# A nanobody against a RelE/ParE family toxin

The surface covered by the nanobody was formed by two helices and a neighbouring strand of the target, a type II toxin-antitoxin system RelE/ParE family toxin from Bacteroidota. It combined exposed hydrophobic side chains with several lysines and arginines. All structures and effects described here came from a predictive model, and real binding may differ.

Target sequence: MRYKLIIQPEVFEDIQQGIDWYNSRQKGLGKRFFNAVQHEYKTLRVNPGFQVRYDEVKCLPVKKFPYMIHYYINEESKTVVIMGVINTYLNPSIWEKRTGKIN

Starting nanobody sequence: QVQLQESGGGLVQAGGSLRLSCKASGITLSTYLTTWYRQAPGKERELVALIYPEGQIITVDSVKGRFTISRDNVQNTVYLEMNNLKPEDTAVYYCNAWNLDTDADYWGQGTQVTVSS

This is the structural model for those sequences.
């Protein structure tokens, strides 16, 4: 029915960096970025999709921001594991190290 | 009934310190994401610092090194220790508690912080 969210430690650093970066561009944008991420968390608790493979990393765009939420679903425990909140234009190798922890 | 009550604001000279408190009743803050926001007159409310249920902390760059968020689970209170205060820190400070699992969302009434030069 409803999924629990588990946020991996690296994600807190992702969010911290995003908030600070957007605040440096325009006062108030950090809050809007943070709220946009939280809005996507609500979506993931209700409808995260379907996990086909253990190592499948799923992505959800953060509306209005060039960021993707990287996650996987543990269907046995009804849990969504948030692995990253990553700028769309960054090198994909950054999140590849995090996905190795699914196993 | 759920209530968040902010306290500890006041008038202070630049370079001074204040400790804000957000005391909760009707909920247990250790299961909530607790966030301090602030709003200066005529400005949008902005994020200052937050603490997750698991204890992870995010502090915005503009106050990093000067402000520290913490939680006391026994007193069911979240604090904002503000050091080296500057006039630009003048605002009403608000406490918010949000439960990631239930979407319950509560706000305090705010406490005024005024930093004179």
């Amino acid at each position: 029915m409803r999924y629990k969210l588990i946020i991996q430690p690296e994600v807190f650093e992702d969010i911290q960096q995003g908030i600070d970066w957007y605040n440096s561009r325009q006062k108030g944008l950090g809050k809007r970025f943070f709220n946009a991420v939280q809005h996507e968390y609500k979506t993931l608790r209700v409808n995260p999709g379907f996990q086909v493979r253990y190592d499948e990393v799923k992505c959800l765009p953060v509306k209005k921001f060039p960021y993707m939420i990287h996650y996987y679903i543990n269907e046995e425990s009804k849990t969504v594991v948030i692995m990253g909140v990553i700028n769309t234009y960054l090198n994909p190798s950054i999140w590849e190290k995090r996905t190795g922890k699914i196993n | 009934q759920v209530q968040l009550q902010e306290s500890g604001g006041g008038l202070v000279q630049a370079g001074g310190s204040l400790r804000l408190s957000c005391k909760a009743s009707g909920i247990t803050l250790s299961t909530y994401l607790t966030t301090w926001y602030r709003q200066a007159p005529g400005k949008e409310r902005e994020l200052v610092a937050l603490i997750y249920p698991e204890g992870q902390i995010i502090t915005v760059d503009s106050v990093k090194g000067r402000f520290t968020i913490s939680r006391d689970n026994v007193q069911n209170t979240v604090y904002l220790e503000m050091n080296n205060l500057k006039p630009e820190d003048t605002a009403v400070y608000y406490c918010n508690a949000w439960n990631l699992d239930t979407d319950a969302d509560y706000w305090g009434q705010g406490t005024q912080v005024t930093v004179s030069s």

Residues are numbered sequentially along each chain, without an antibody numbering scheme. Each design was made from, and compared with, the best one obtained up to that point, called the template. Mutations always refer to the nanobody.

## CDR3 and CDR2 against the helices

The first design carried D103E in CDR3, where the aspartate lay against the target's K42. Predicted affinity was essentially unchanged, and the starting sequence remained the template. The longer glutamate formed a salt bridge with K42, but an exposed ion pair competes with water, which may explain why it brought no clear benefit.

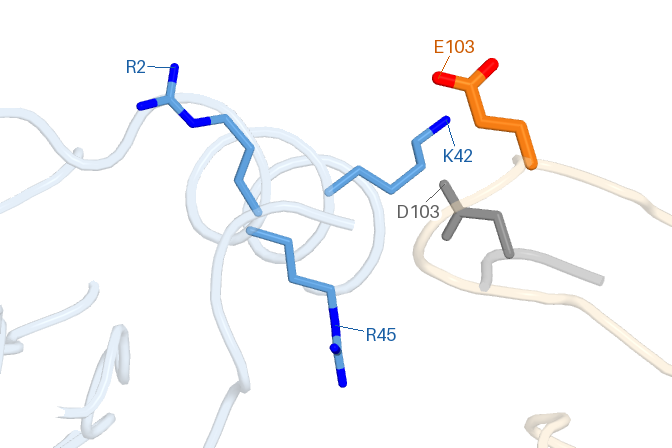
D103E is shown near the target's R2, K42 and R45, with the old side chain in gray, the new one in orange and target residues in blue. Each close-up shows one of several predicted models, with close polar atoms joined by dashes; the text follows the consensus of the predictions, so the two can differ.

W98N, also in CDR3, replaced a tryptophan that rested on the target's Q38. This design was expected to be a stronger binder and became the template. The asparagine only grazed Q38, so the gain did not come from a closer contact there. A small polar residue may have let the loop settle more easily against this polar stretch of helix.

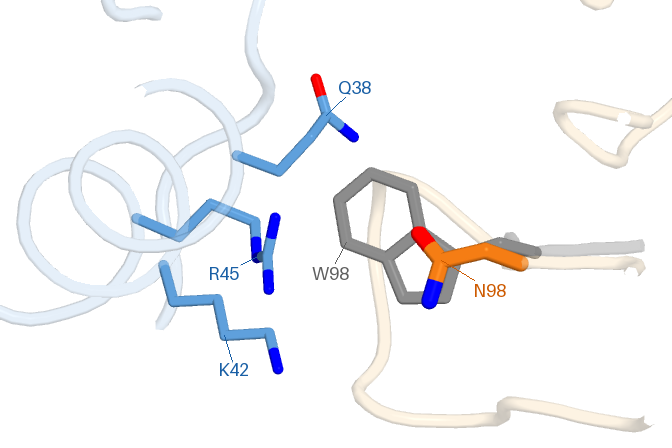
W98N is shown with the target's Q38, K42 and R45.

In CDR2, Y52F removed the hydroxyl from a tyrosine that leaned on the target's F12. The design came out behind in the prediction. The phenylalanine kept F12 and also reached the target's F34, while the nanobody's L47 lost its own contact with F34. The hydroxyl may have helped position the ring, although no hydrogen bond from it to the target was seen.

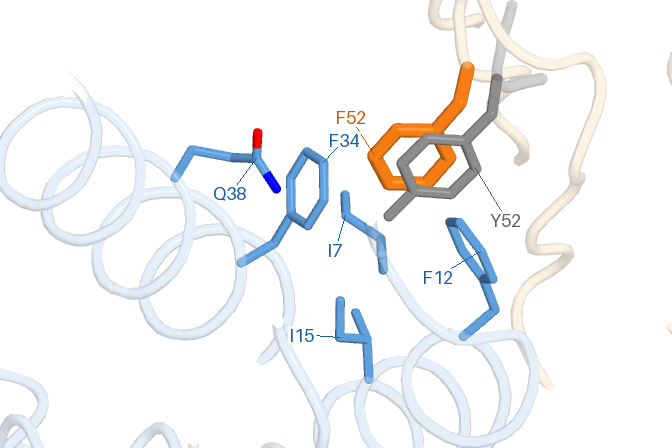
Y52F is shown with the target's I7, F12, I15, F34 and Q38.

The next design combined N98W, at the asparagine that brushed the target's Q38, with A104P, at an alanine with no lasting target contact. Predicted affinity decreased sharply. The restored tryptophan lay against Q38 and K42, and the proline stayed clear of the target. Tryptophan had already proved less favourable here, and proline may have added a backbone constraint, but their shares could not be separated.

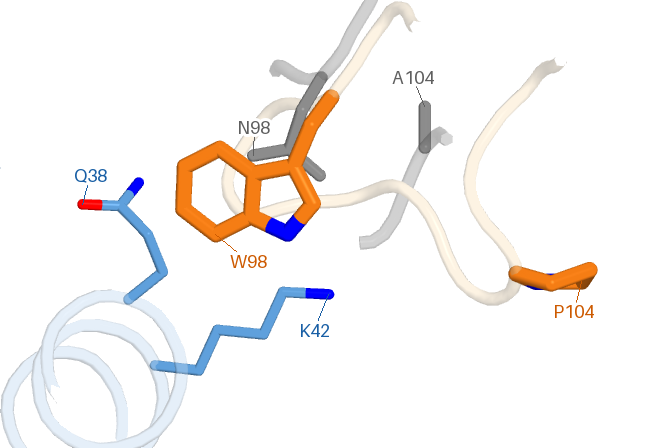
N98W and A104P are shown with the target's Q38 and K42.

Y52T exchanged the ring beside the target's F12 for a short, branched side chain. The result was expected to be a much weaker binder, and the model could not place it reliably on the target. Threonine retained a hydroxyl but was probably too small to cover F12.

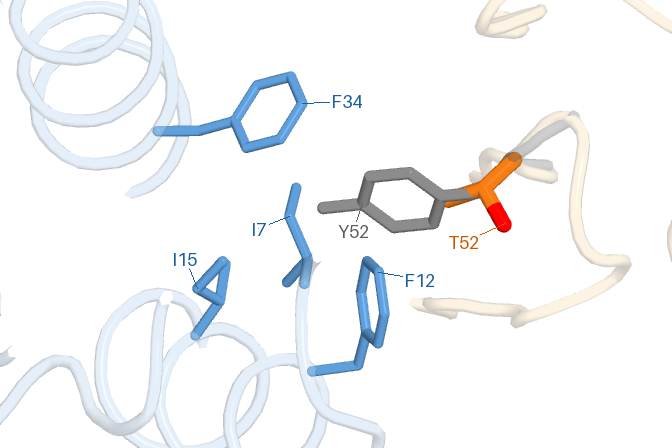
Y52T is shown with the target's I7, F12, I15 and F34.

I58L altered a CDR2 isoleucine seated on the target's I15 and Q16, and was paired with N98W at the light contact with Q38. Together they fell far behind in the prediction, leaving no dependable model of the complex. Leucine branches differently and may have fitted the helix less well, but the accompanying tryptophan prevented a verdict on I58L itself.

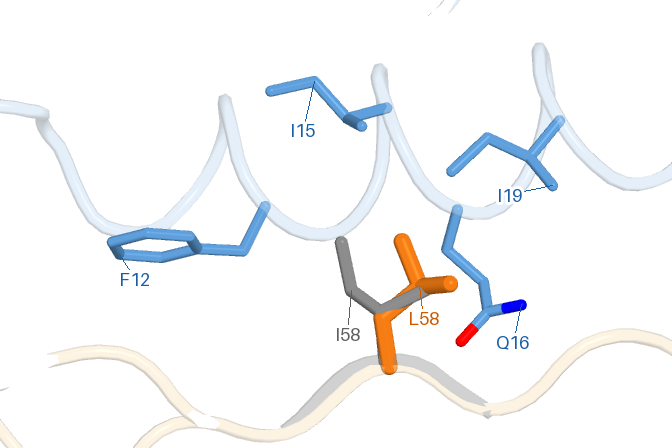
I58L is overlaid on the template's pose, with the target's F12, I15, Q16 and I19.

## CDR1 and the middle of CDR3

L33E changed a CDR1 leucine that touched the target's F34, while L100Y changed a CDR3 leucine whose backbone was hydrogen-bonded to the target's R45. Predicted affinity dropped steeply, and the binding position became uncertain. A charge beside a phenylalanine could have been costly, as could a bulkier residue in the loop, and neither mutation was tested alone.

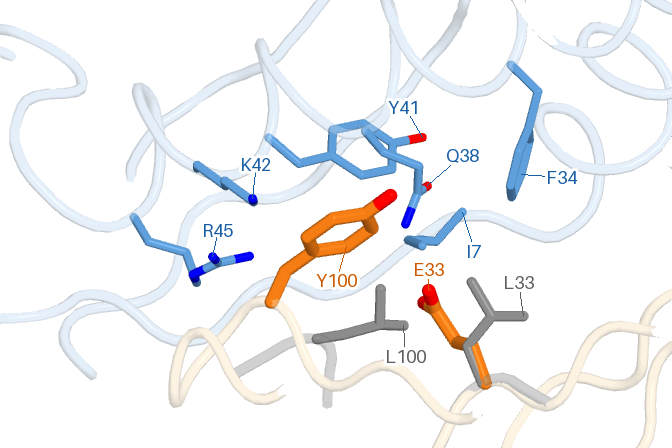
L100Y and L33E are overlaid on the template's pose, with the target's I7, F34, Q38, Y41, K42 and R45.

Another design joined L33I, at the same contact with F34, to D101L, at an aspartate that skimmed the target's R2, K4, L5 and R45. It finished about level in the prediction, so the template was kept. I33 made only slight contact with F34 and Q38, while L101 lay against the target's R45 and formed backbone hydrogen bonds to it and to R2. The nanobody's N98 and T102 also gained hydrogen bonds to the target's K42, and L100 reached its Y41. A closer CDR3 may have been offset by a looser CDR1.

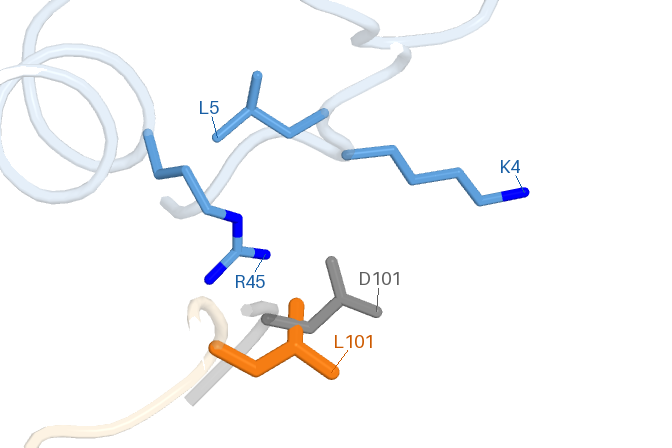
D101L is shown with the target's K4, L5 and R45.

## CDR2 and its surroundings

The nanobody's T59, which hydrogen-bonded through its backbone to the target's Q16, was mutated in T59L. No appreciable change in affinity was predicted, and the mutation was not retained. The bond survived, as might be expected for a main-chain interaction, and the neighbouring I58 gained a contact with the target's I19.

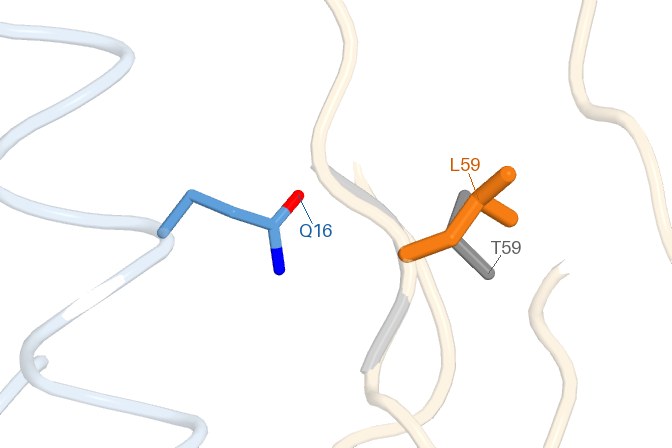
T59L is shown with the target's Q16.

T59I placed isoleucine at the same threonine opposite Q16. Predicted affinity increased, and this design became the template. The backbone bond again persisted, and the nanobody's Y52 now reached the target's I7. Isoleucine combines the β-branching of threonine with the hydrophobicity of leucine, which may have steadied this part of the nanobody, although the local contacts did not explain the difference.

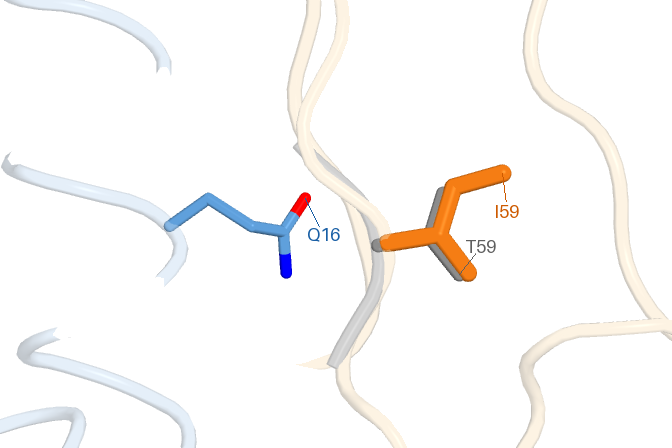
T59I is shown with the target's Q16.

L33I was then combined with L50D, changing two leucines that both lay on the target's F34. This design was expected to be a far weaker binder and had no well-defined placement. Because L33I had been tolerated in another pairing, suspicion fell on the aspartate, which would have put a charge against an aromatic ring. That attribution remained an inference.

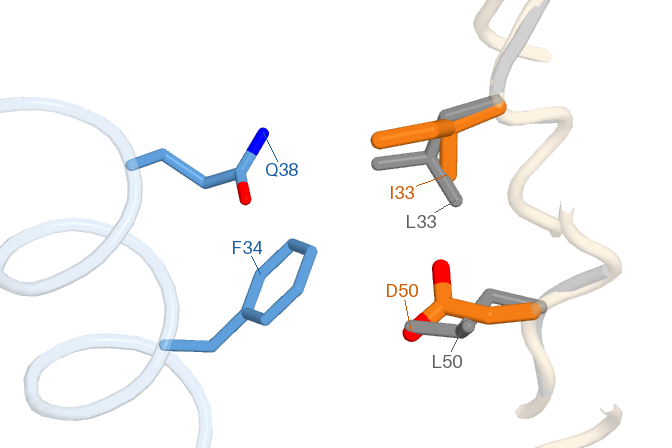
L50D and L33I are overlaid on the template's pose, with the target's F34 and Q38.

Q56V replaced a CDR2 glutamine resting on the target's F12. It came with D101Q, at the aspartate that by now lay against the target's K4 and hydrogen-bonded to R2 through its own backbone and to the backbone of L5. The pair came out ahead in the prediction, and both were carried into the template.

V56 stayed on F12, while Q101 kept the earlier interactions and added packing against L5. Elsewhere, the nanobody's E44 gained packing and a salt bridge with the target's K31, L100 met Y41, and Y52 lost I7. Valine plausibly suited the nonpolar F12, and glutamine offered more reach along the strand, but neither could be credited separately.

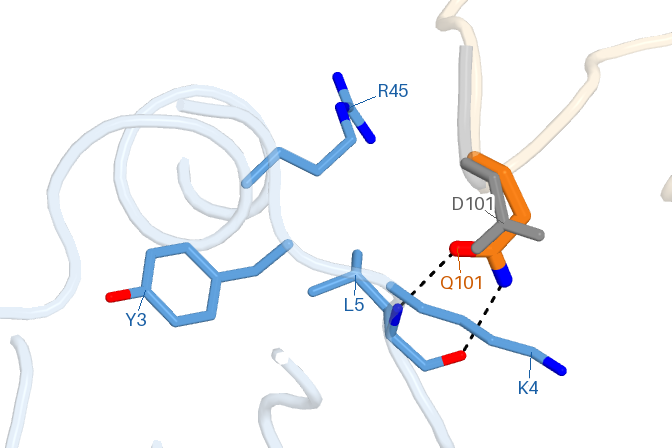
D101Q is shown with the target's Y3, K4, L5 and R45.

V56N and I58F together altered the valine on the target's F12 and the isoleucine on I15 and Q16. A large decrease in predicted affinity followed, with no trustworthy arrangement of the two proteins. Asparagine may have been a poor partner for F12, phenylalanine may have crowded the helix, or both.

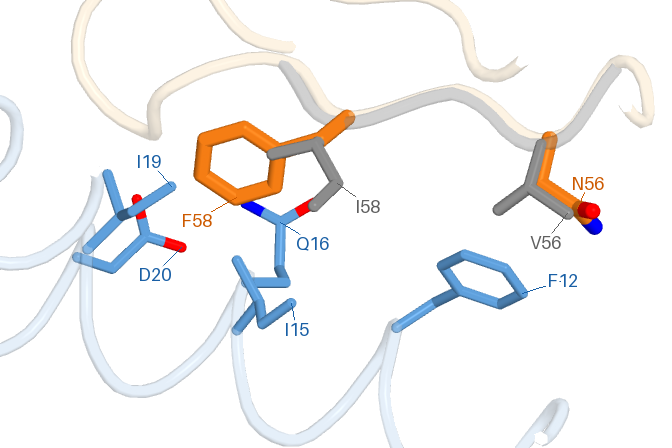
I58F and V56N are overlaid on the template's pose, with the target's F12, I15, Q16, I19 and D20.

V56L lengthened the side chain facing F12 while keeping it hydrophobic. The model expected a weaker binder. Leucine still met F12, and the nanobody's L33 gained contact with the target's F34, but E44 lost its packing against K31. The extra length may have shifted the nanobody slightly, suggesting that shape mattered here as well as hydrophobicity.

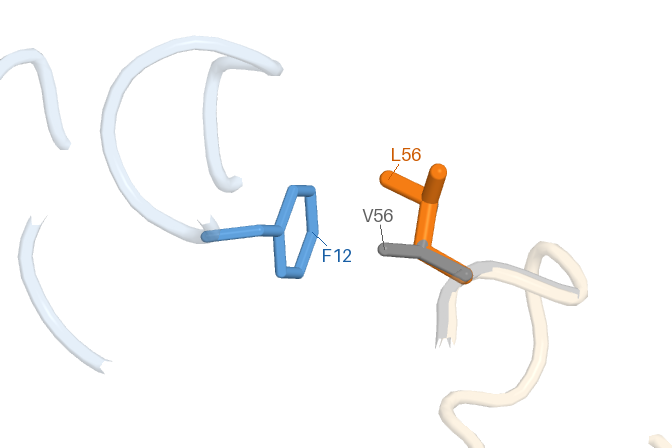
V56L is shown with the target's F12.

I58P introduced proline in place of the isoleucine against the target's I15 and Q16. It came out far behind in the prediction, and its position on the target was unresolved. Proline has less reach and restricts the main chain, so it may have disturbed both this packing and the adjacent backbone bond from I59 to Q16.

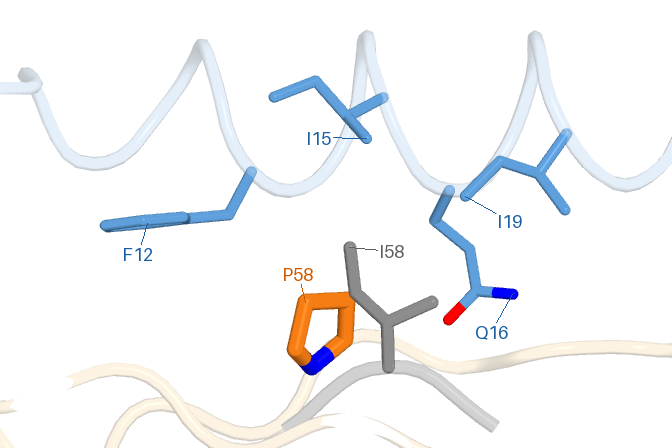
I58P is overlaid on the template's pose, with the target's F12, I15, Q16 and I19.

## The basic and hydrophobic patches

D103Y removed an aspartate that, in this template, formed salt bridges with the target's K42 and R45 and lay against the latter. Predicted affinity fell greatly, and the model no longer settled on a complex. Given that glutamate had been tolerated earlier, the lost negative charge was a likely cause, though the bulk of tyrosine may have contributed.

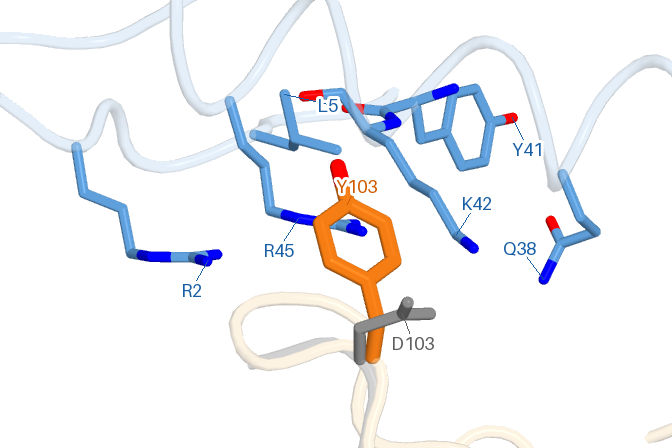
D103Y is overlaid on the template's pose, with the target's R2, L5, Q38, Y41, K42 and R45.

With Y52M, the tyrosine on the target's F12 gave way to a flexible hydrophobic chain. This was expected to be a much weaker binder, and no reliable placement emerged. Alongside the threonine and phenylalanine variants, it suggested that the site depended chiefly on an aromatic ring, with a smaller contribution from the hydroxyl.

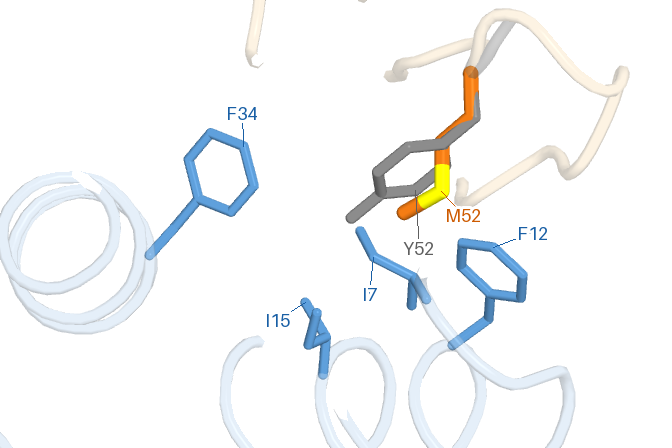
Y52M is overlaid on the template's pose, with the target's I7, F12, I15 and F34.

I58Y, at the contact with the target's I15 and Q16, was paired with Q101V, at the glutamine engaging R2, K4 and L5. The prediction put this design far behind the template and gave it no dependable binding position. Tyrosine may have been too large for the helix surface, and valine could not offer a side-chain hydrogen bond to the backbone of L5. Either could have accounted for the loss.

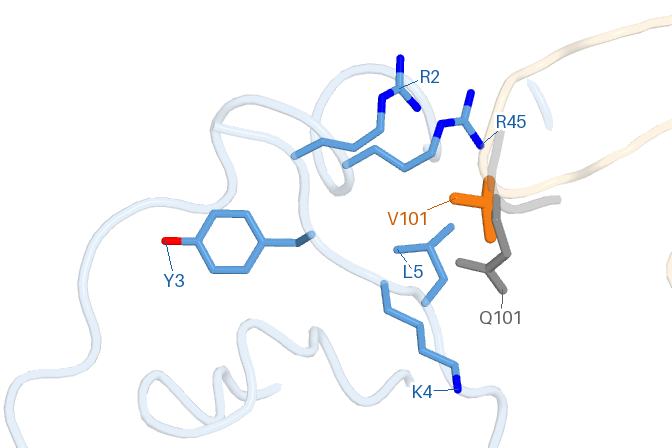
Q101V is overlaid on the template's pose, with the target's R2, Y3, K4, L5 and R45.

## The interface as a whole

The best design carried Q56V, T59I, W98N and D101Q. It was expected to be a far stronger binder than the starting nanobody, and its interface was modelled with confidence.

Final nanobody sequence: QVQLQESGGGLVQAGGSLRLSCKASGITLSTYLTTWYRQAPGKERELVALIYPEGVIIIVDSVKGRFTISRDNVQNTVYLEMNNLKPEDTAVYYCNANNLQTDADYWGQGTQVTVSS

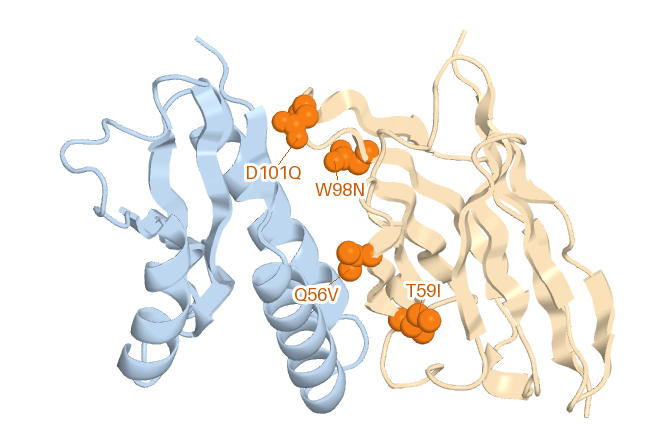
The final complex is shown with the target in pale blue, the nanobody in pale orange and the side chains that differ from the start as orange spheres.

On the target's hydrophobic patch of F12, I15 and F34, the predictions favoured closely fitting side chains: tyrosine at nanobody position 52, valine rather than leucine at 56, and isoleucine at 58, although only proline was tested alone there. Isoleucine was also preferred at 59, whose backbone bonded to the target's Q16. The nanobody's L47 and L50 covered F34, and its framework residues E44 and K64 paired with the target's K31 and R32 and with D20, respectively, though these framework positions were never varied.

Along the basic patch and strand, the predictions favoured an acidic residue at 103 facing the target's K42 and R45, and asparagine over tryptophan at 98. Glutamine at 101 fitted against K4 and L5, with support only from a paired mutation. They argued against losing the ring at 52 or the charge at 103 and, less certainly, against aromatic residues at 58 or acidic residues at 33 and 50 beside F34. Additional contacts alone did not reliably increase predicted affinity.